Nanobody variants against UPF0758 protein CT0611

The target was UPF0758 protein CT0611 from Chlorobaculum tepidum.

Target sequence: MNLKVKGARDVFEYMKGRIPDETKEHLFVLFLSTKNQILRHETITIGTLTASLIHPREIFKAAIRESAHSIILVHNHPSGDVQPSNADKQVTSILKKAGDLLQIELLDHVIVGNNDWFSFRDHALL

Starting nanobody, numbered sequentially along the chain: QLQLVESGGGLVQAGGSLRLSCTASGSIFAMGWFRQGPGKEREFVASITGIHGDLHYVDSVKGRFTISRDNAKNTLYLQMNSLKSEDTAVYYCAARDWGYEYDYDHWGKGTRVTVSS

This is the structural model for those sequences.
Amino acid sequence: MNLKVKGARDVFEYMKGRIPDETKEHLFVLFLSTKNQILRHETITIGTLTASLIHPREIFKAAIRESAHSIILVHNHPSGDVQPSNADKQVTSILKKAGDLLQIELLDHVIVGNNDWFSFRDHALL
Amino acid sequence: QLQLVESGGGLVQAGGSLRLSCTASGSIFAMGWFRQGPGKEREFVASITGIHGDLHYVDSVKGRFTISRDNAKNTLYLQMNSLKSEDTAVYYCAARDWGYEYDYDHWGKGTRVTVSS
């Protein structure tokens, strides 16, 4: 059975041990069922994120292939500082709009650090 | 029907303190404070989310404001210290059901906080 996520803490706990190299920035997407169960996750980018923005077509192509009802973005900051950058906010806004159009909702963007996280939804940025 | 009733607003000198209260008529996993200053959009201040009570703050209030909840009384608090004129706003209590399926859709009528110099 796939794990059901109820909030950002569950996303943070799911990502423990699933980031291959915590010294590098990773962006992941979680594909969710209608019952908010994680179907699978996928690595979108690895390395310095400030020079790269993800393209919605890549994420939503994968979401459609997975028959995902909704998605969650997850992004690690190796520094441990979980505050979102301007790039993080910009990517979130773009994917929110794309998801609303495609009816595959972006439920949250969770930035994970060593022992804490930042949830866009819990900060009313989503 | 879930009802949210704020109290504790008032006039206070800069550097002073106030404690806001919000009593809910039911149990909600995620509750928060929002505020709307003169001529500004409503903005997030602080929240308590999830069954574990995870705390969140907007950067401008970190270290000055403390959110807490008394589950036995269904009451949310916001302790506001070191108040600045920029904190002048109508403060709203808001709530949402638990889980990712719900947005904040329950709002109080607000309580006014005025910080004078």
């Amino acid at each position: 059975m796939n794990l059901k996520v109820k909030g950002a803490r569950d996303v943070f706990e799911y990502m423990k041990g699933r980031i291959p190299d915590e010294t590098k920035e990773h962006l992941f997407v979680l594909f969710l069922s209608t019952k908010n169960q994680i179907l699978r996750h996928e690595t979108i980018t690895i390395g310095t994120l400030t020079a790269s923005l993800i393209h919605p077509r890549e994420i939503f192509k994968a979401a459609i292939r997975e028959s995902a009802h909704s998605i969650i973005l997850v992004h690690n900051h190796p520094s441990g500082d979980v505050q979102p950058s301007n790039a993080d906010k910009q990517v979130t806004s773009i994917l929110k709009k794309a998801g609303d159009l495609l009816q595959i909702e972006l439920l949250d963007h969770v930035i994970v650090g060593n022992n804490d996280w930042f949830s866009f939804r819990d900060h009313a940025l989503l | 029907q879930l009802q949210l009733v704020e109290s504790g607003g008032g006039l206070v000198q800069a550097g002073g303190s106030l404690r806001l209260s919000c009593t809910a008529s039911g149990s909600i996993f995620a509750m928060g404070w929002f505020r709307q200053g003169p001529g500004k959009e409503r903005e997030f201040v602080a929240s308590i989310t999830g069954i574990h009570g995870d705390l969140h703050y907007v950067d401008s209030v970190k270290g000055r404001f403390t959110i807490s909840r008394d589950n036995a009384k269904n009451t949310l608090y916001l302790q506001m210290n070191s108040l600045k004129s920029e904190d002048t706003a109508v403060y709203y209590c808001a709530a949402r059901d638990w889980g990712y399926e719900y947005d904040y859709d329950h709002w109080g009528k607000g309580t006014r906080v005025t910080v004078s110099s």

All structures and binding effects here were computed rather than measured, and may be mistaken.

The first variant put tryptophan's smaller relative, histidine, in place of binder Trp98, and the prediction was that binding would be severely compromised. Trp98 had rested against target Lys6, and with histidine the nanobody could not be placed reliably. The smaller ring may have offered too little surface there.

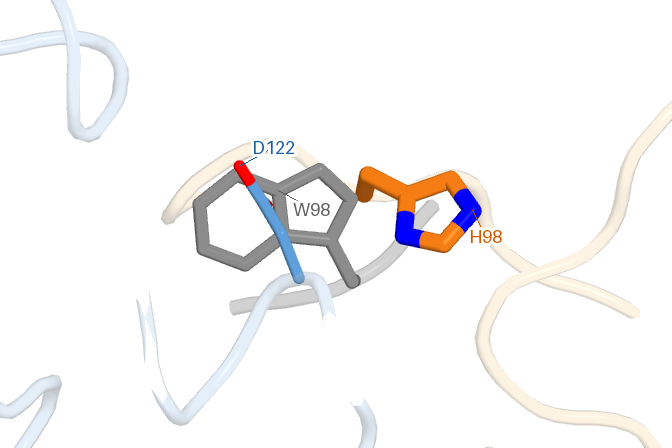
Histidine (orange) in place of binder Trp98 (gray), with the old binder overlaid on the new pose and target Asp122 in blue. Each close-up shows one of several predicted models, with close polar atoms joined by dashes; the text goes by what most predictions agree on, which may be fewer bonds.

Where tyrosine stood in place of binder Arg96, predicted affinity fell sharply. The arginine had formed a salt bridge with target Asp122, despite lying near the like charge of target Arg121. No dependable pose emerged with tyrosine, possibly because that charge pairing was gone.

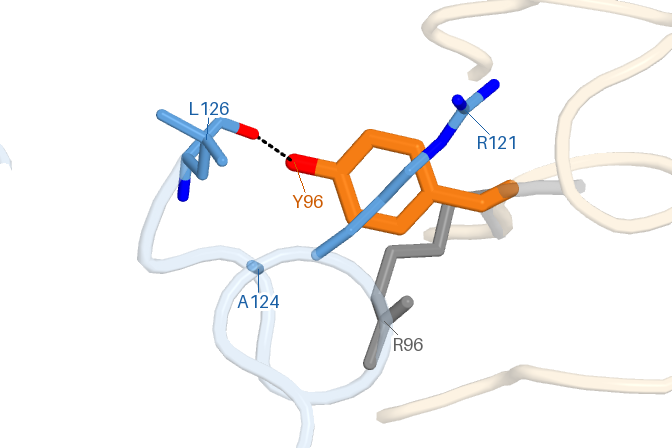
Tyrosine in place of binder Arg96, old binder overlaid, with target Arg121, Ala124 and Leu126.

After tyrosine was put in place of binder Trp98, the nanobody showed a large predicted gain in affinity over the starting design. Tryptophan had touched only target Lys6, whereas tyrosine lay against Lys6, Gly7 and Arg9 and hydrogen bonded to the backbone of the latter two. A slimmer ring with a hydroxyl seemed to suit this exposed backbone. The pose also shifted: binder Phe29 met target Asp122, and binder Ser47 moved its hydrogen bond from that residue's backbone to target His123. This became the best design so far.

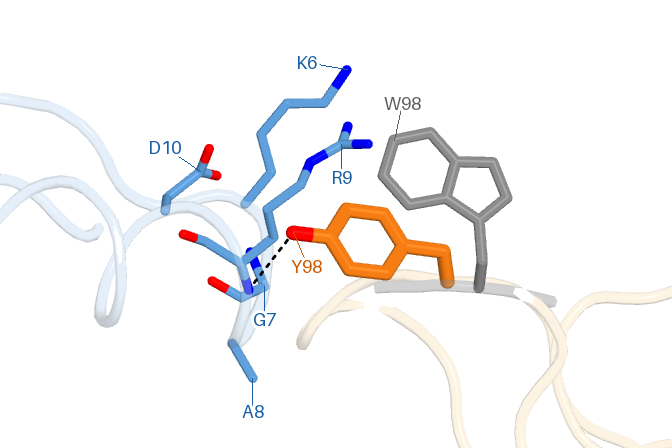
Tyrosine in place of binder Trp98, old binder overlaid, with target Lys6 through Asp10.

If alanine were put in place of binder Gly99, binding was expected to be much weaker. The glycine had just grazed target Lys6 and Gly7, and alanine left the binding mode uncertain. Perhaps there was no room for a methyl group, or the loop needed a backbone shape that favors glycine.

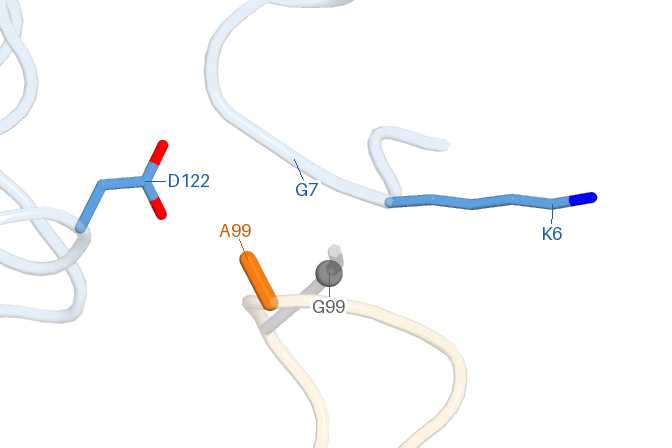
Alanine in place of binder Gly99, with target Lys6, Gly7 and Asp122.

With histidine in place of binder Tyr100, modelled affinity dropped steeply. The tyrosine had nestled among target Val5, Lys6, Gly7, Ile72, Leu107, Asp108 and Arg121, hydrogen bonding to Asp108 and the Ala8 backbone. Histidine gave no trustworthy pose, and probably could neither fill this partly hydrophobic pocket nor reach those polar partners.

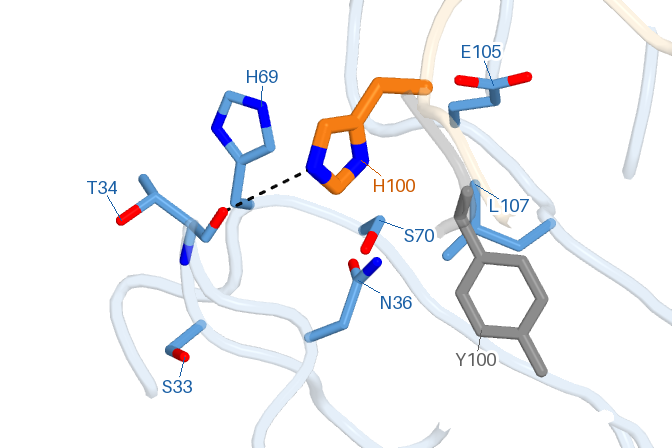
Histidine in place of binder Tyr100, old binder overlaid, with target Asn36, His69, Glu105 and Leu107.

After glycine was put in place of binder Phe29 and glutamate in place of binder Gly99, computed affinity was far below that of the best design so far. Phe29 had leaned on target Asp122, and Gly99 had brushed target Lys6 and Gly7. The new complex was too uncertain to interpret, and the effects of the two replacements could not be separated.

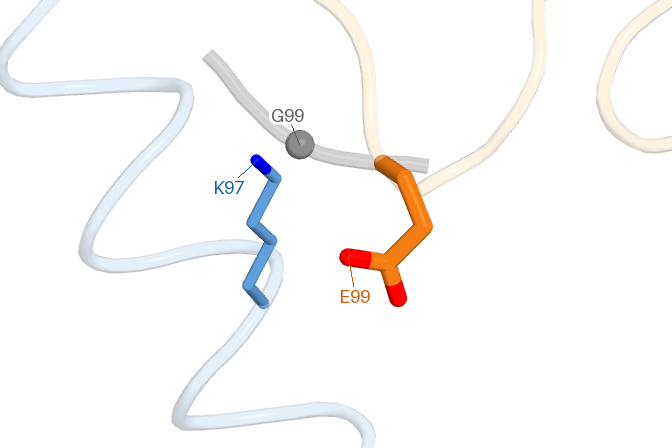
Glutamate in place of binder Gly99, old binder overlaid, with target Lys97.

If isoleucine were used in place of binder Gly99, binding was predicted to suffer badly. The light contact with target Lys6 and Gly7 gave way to an unreliable pose. As with alanine, this suggested a position with little tolerance for a side chain.

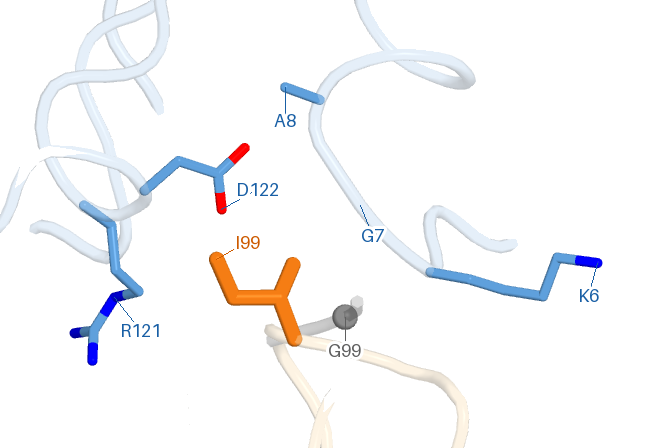
Isoleucine in place of binder Gly99, with target Lys6, Gly7, Ala8, Arg121 and Asp122.

Where the binder carried tyrosine in place of Phe29 and aspartate in place of Ile51, predicted affinity climbed. Tyr29 kept the contact with target Asp122 and added a hydrogen bond to it. Asp51 traded isoleucine's contact with target Trp117 for a salt bridge to target Arg9. Either new polar interaction could have outweighed the loss of a hydrogen bond from binder Arg96 to the target Arg121 backbone. Both replacements joined Tyr98 in the best design so far.

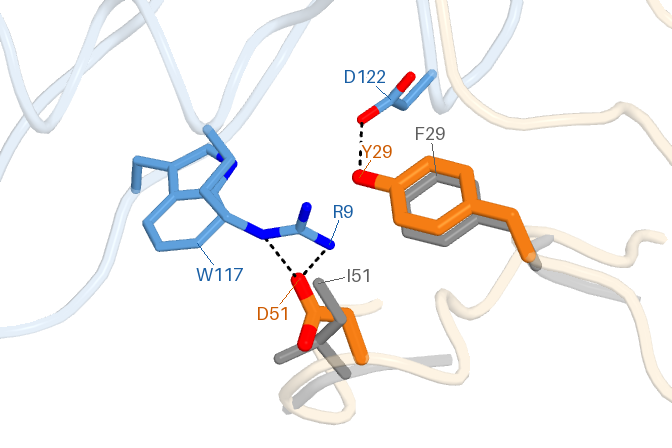
Tyrosine in place of binder Phe29 and aspartate in place of binder Ile51, with target Arg9, Trp117 and Asp122.

After tyrosine went in place of binder Asp54, the nanobody showed a large loss in modelled affinity. Aspartate had hydrogen bonded to target His123, while the ring only pressed against Asp122 and His123. The pose moved, and binder Phe34 and Phe44 both lost contact with target Ala124, suggesting that the extra bulk had displaced the nanobody.

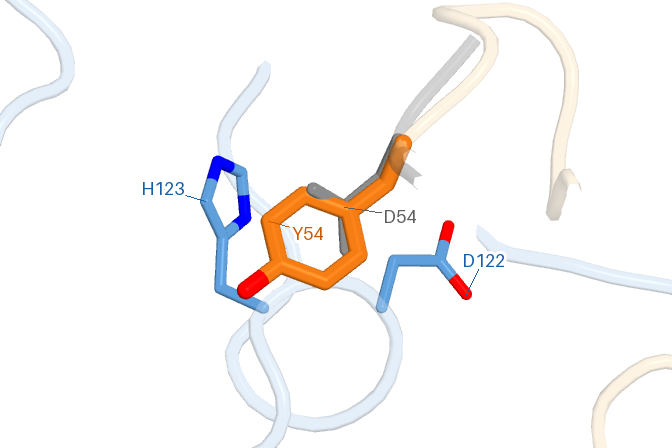
Tyrosine in place of binder Asp54, old binder overlaid, with target Asp122 and His123.

If tryptophan were restored in place of binder Tyr98, binding was expected to be greatly impaired. Tyrosine had by now been hydrogen bonding to the backbone of target Gly7, Arg9 and Asp10, and to the Asp10 side chain. Tryptophan merely lay against target Lys4 and Lys6, in an altered pose that broke the bond from binder Ser47 to target His123. This again pointed to the value of tyrosine's hydrogen bonds.

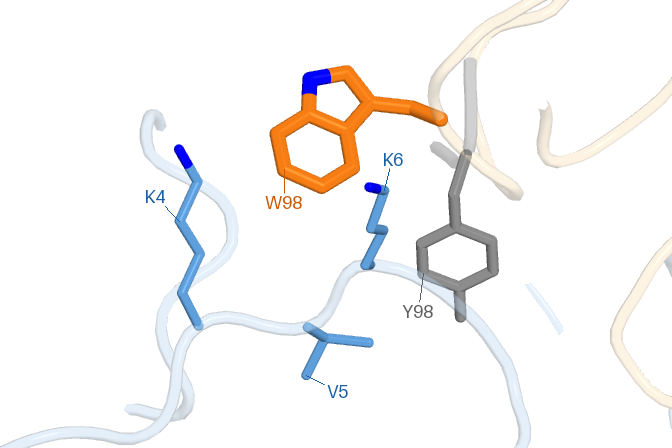
Tryptophan in place of binder Tyr98, old binder overlaid, with target Lys4, Val5 and Lys6.

Where serine stood in place of binder Asp54, computed affinity rose. Both residues hydrogen bonded to target His123, so the contacts did not explain the gain. One possibility was that serine kept the bond while removing a negative charge from the neighborhood of target Asp122. Ser54 was carried forward.

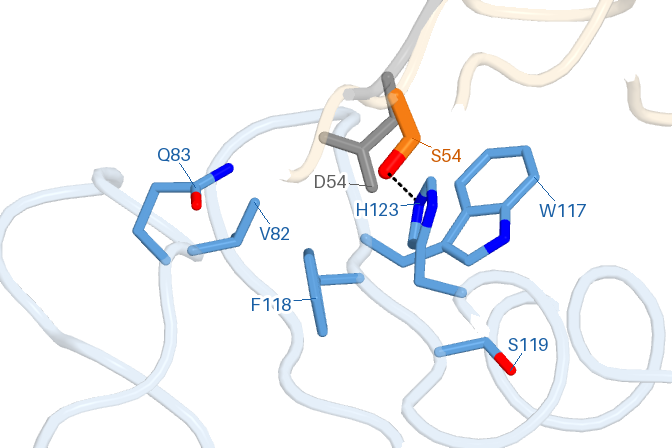
Serine in place of binder Asp54, with target Gln83, Trp117, Phe118 and His123.

After glycine was put in place of binder Ser47, predicted affinity fell far short of the best design so far. Serine had both touched and hydrogen bonded to target His123. Glycine, with no side chain to do either, yielded no credible pose, suggesting that this small contact helped seat the nanobody.

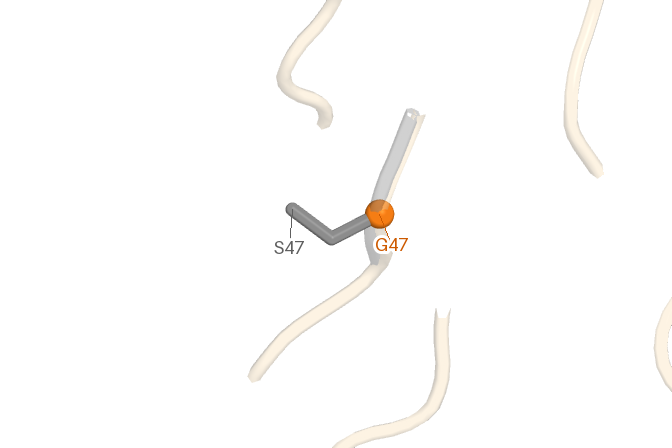
Glycine in place of binder Ser47, with the old binder overlaid on the new pose.

If tyrosine were put in place of binder Arg96 in this later background, binding was predicted to be compromised, though by a smaller margin than before. Tyrosine touched and hydrogen bonded to target Asp122, but apparently could not make up for arginine's salt bridge. Binder Thr49 lost contact with target Asp122, as did binder Tyr100 with target Lys6, although binder Asp59 gained a salt bridge to target Lys89.

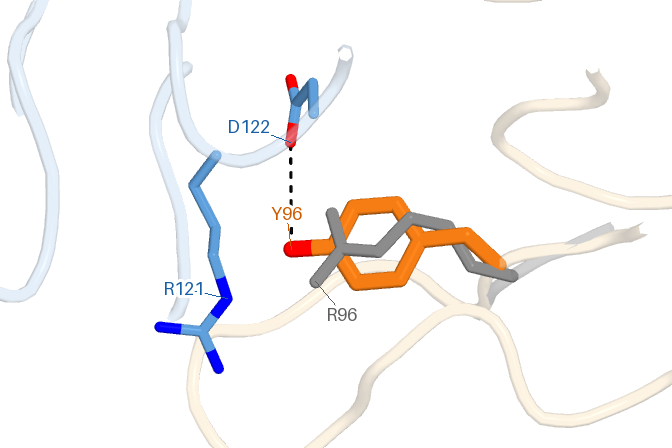
Tyrosine in place of binder Arg96, with target Arg121 and Asp122.

With arginine in place of binder Tyr29, modelled affinity declined. Tyrosine had lain against target Asp122 and hydrogen bonded to it, whereas arginine found no lasting partner despite its complementary charge. The rigid ring probably positioned a hydrogen bond donor better than the flexible chain did.

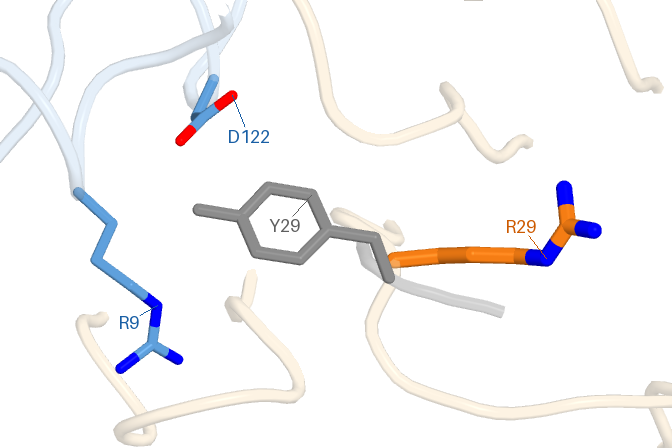
Arginine in place of binder Tyr29, with target Arg9 and Asp122.

The best design overall carried tyrosine in place of Phe29, aspartate in place of Ile51, serine in place of Asp54 and tyrosine in place of Trp98. It was predicted to bind far better than the starting nanobody, with a confidently modelled interface.

Final sequence: QLQLVESGGGLVQAGGSLRLSCTASGSIYAMGWFRQGPGKEREFVASITGDHGSLHYVDSVKGRFTISRDNAKNTLYLQMNSLKSEDTAVYYCAARDYGYEYDYDHWGKGTRVTVSS

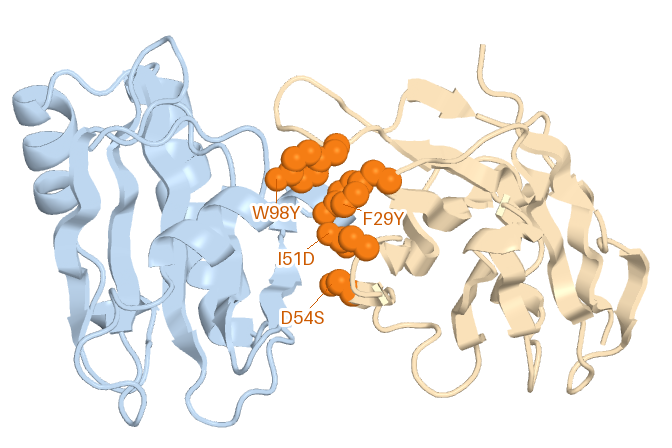
The final complex, with the target pale blue, the binder pale orange and side chains that differ from the start as orange spheres.

The predictions favored a binder anchored by two tyrosines: Tyr100 in the pocket lined by target Val5, Ile72, Leu107 and Asp108, and Tyr98 bonded to the target backbone at Gly7, Arg9 and Asp10, with glycine between them. Target Asp122 was best served by a salt bridge from binder Arg96 and a ring and hydroxyl from binder Tyr29. Target His123 suited small hydrogen bonding side chains at binder positions 47 and 54. Binder Asp51 paired with target Arg9, though it was only assessed together with Tyr29, and binder Phe34, Phe44 and Tyr104 covered target Ala124.

On the binder, the predictions disfavored adding a side chain at 99, histidine at 98 or 100, tryptophan at 98, a bulky ring at 54, glycine at 47, tyrosine at 96 and arginine at 29.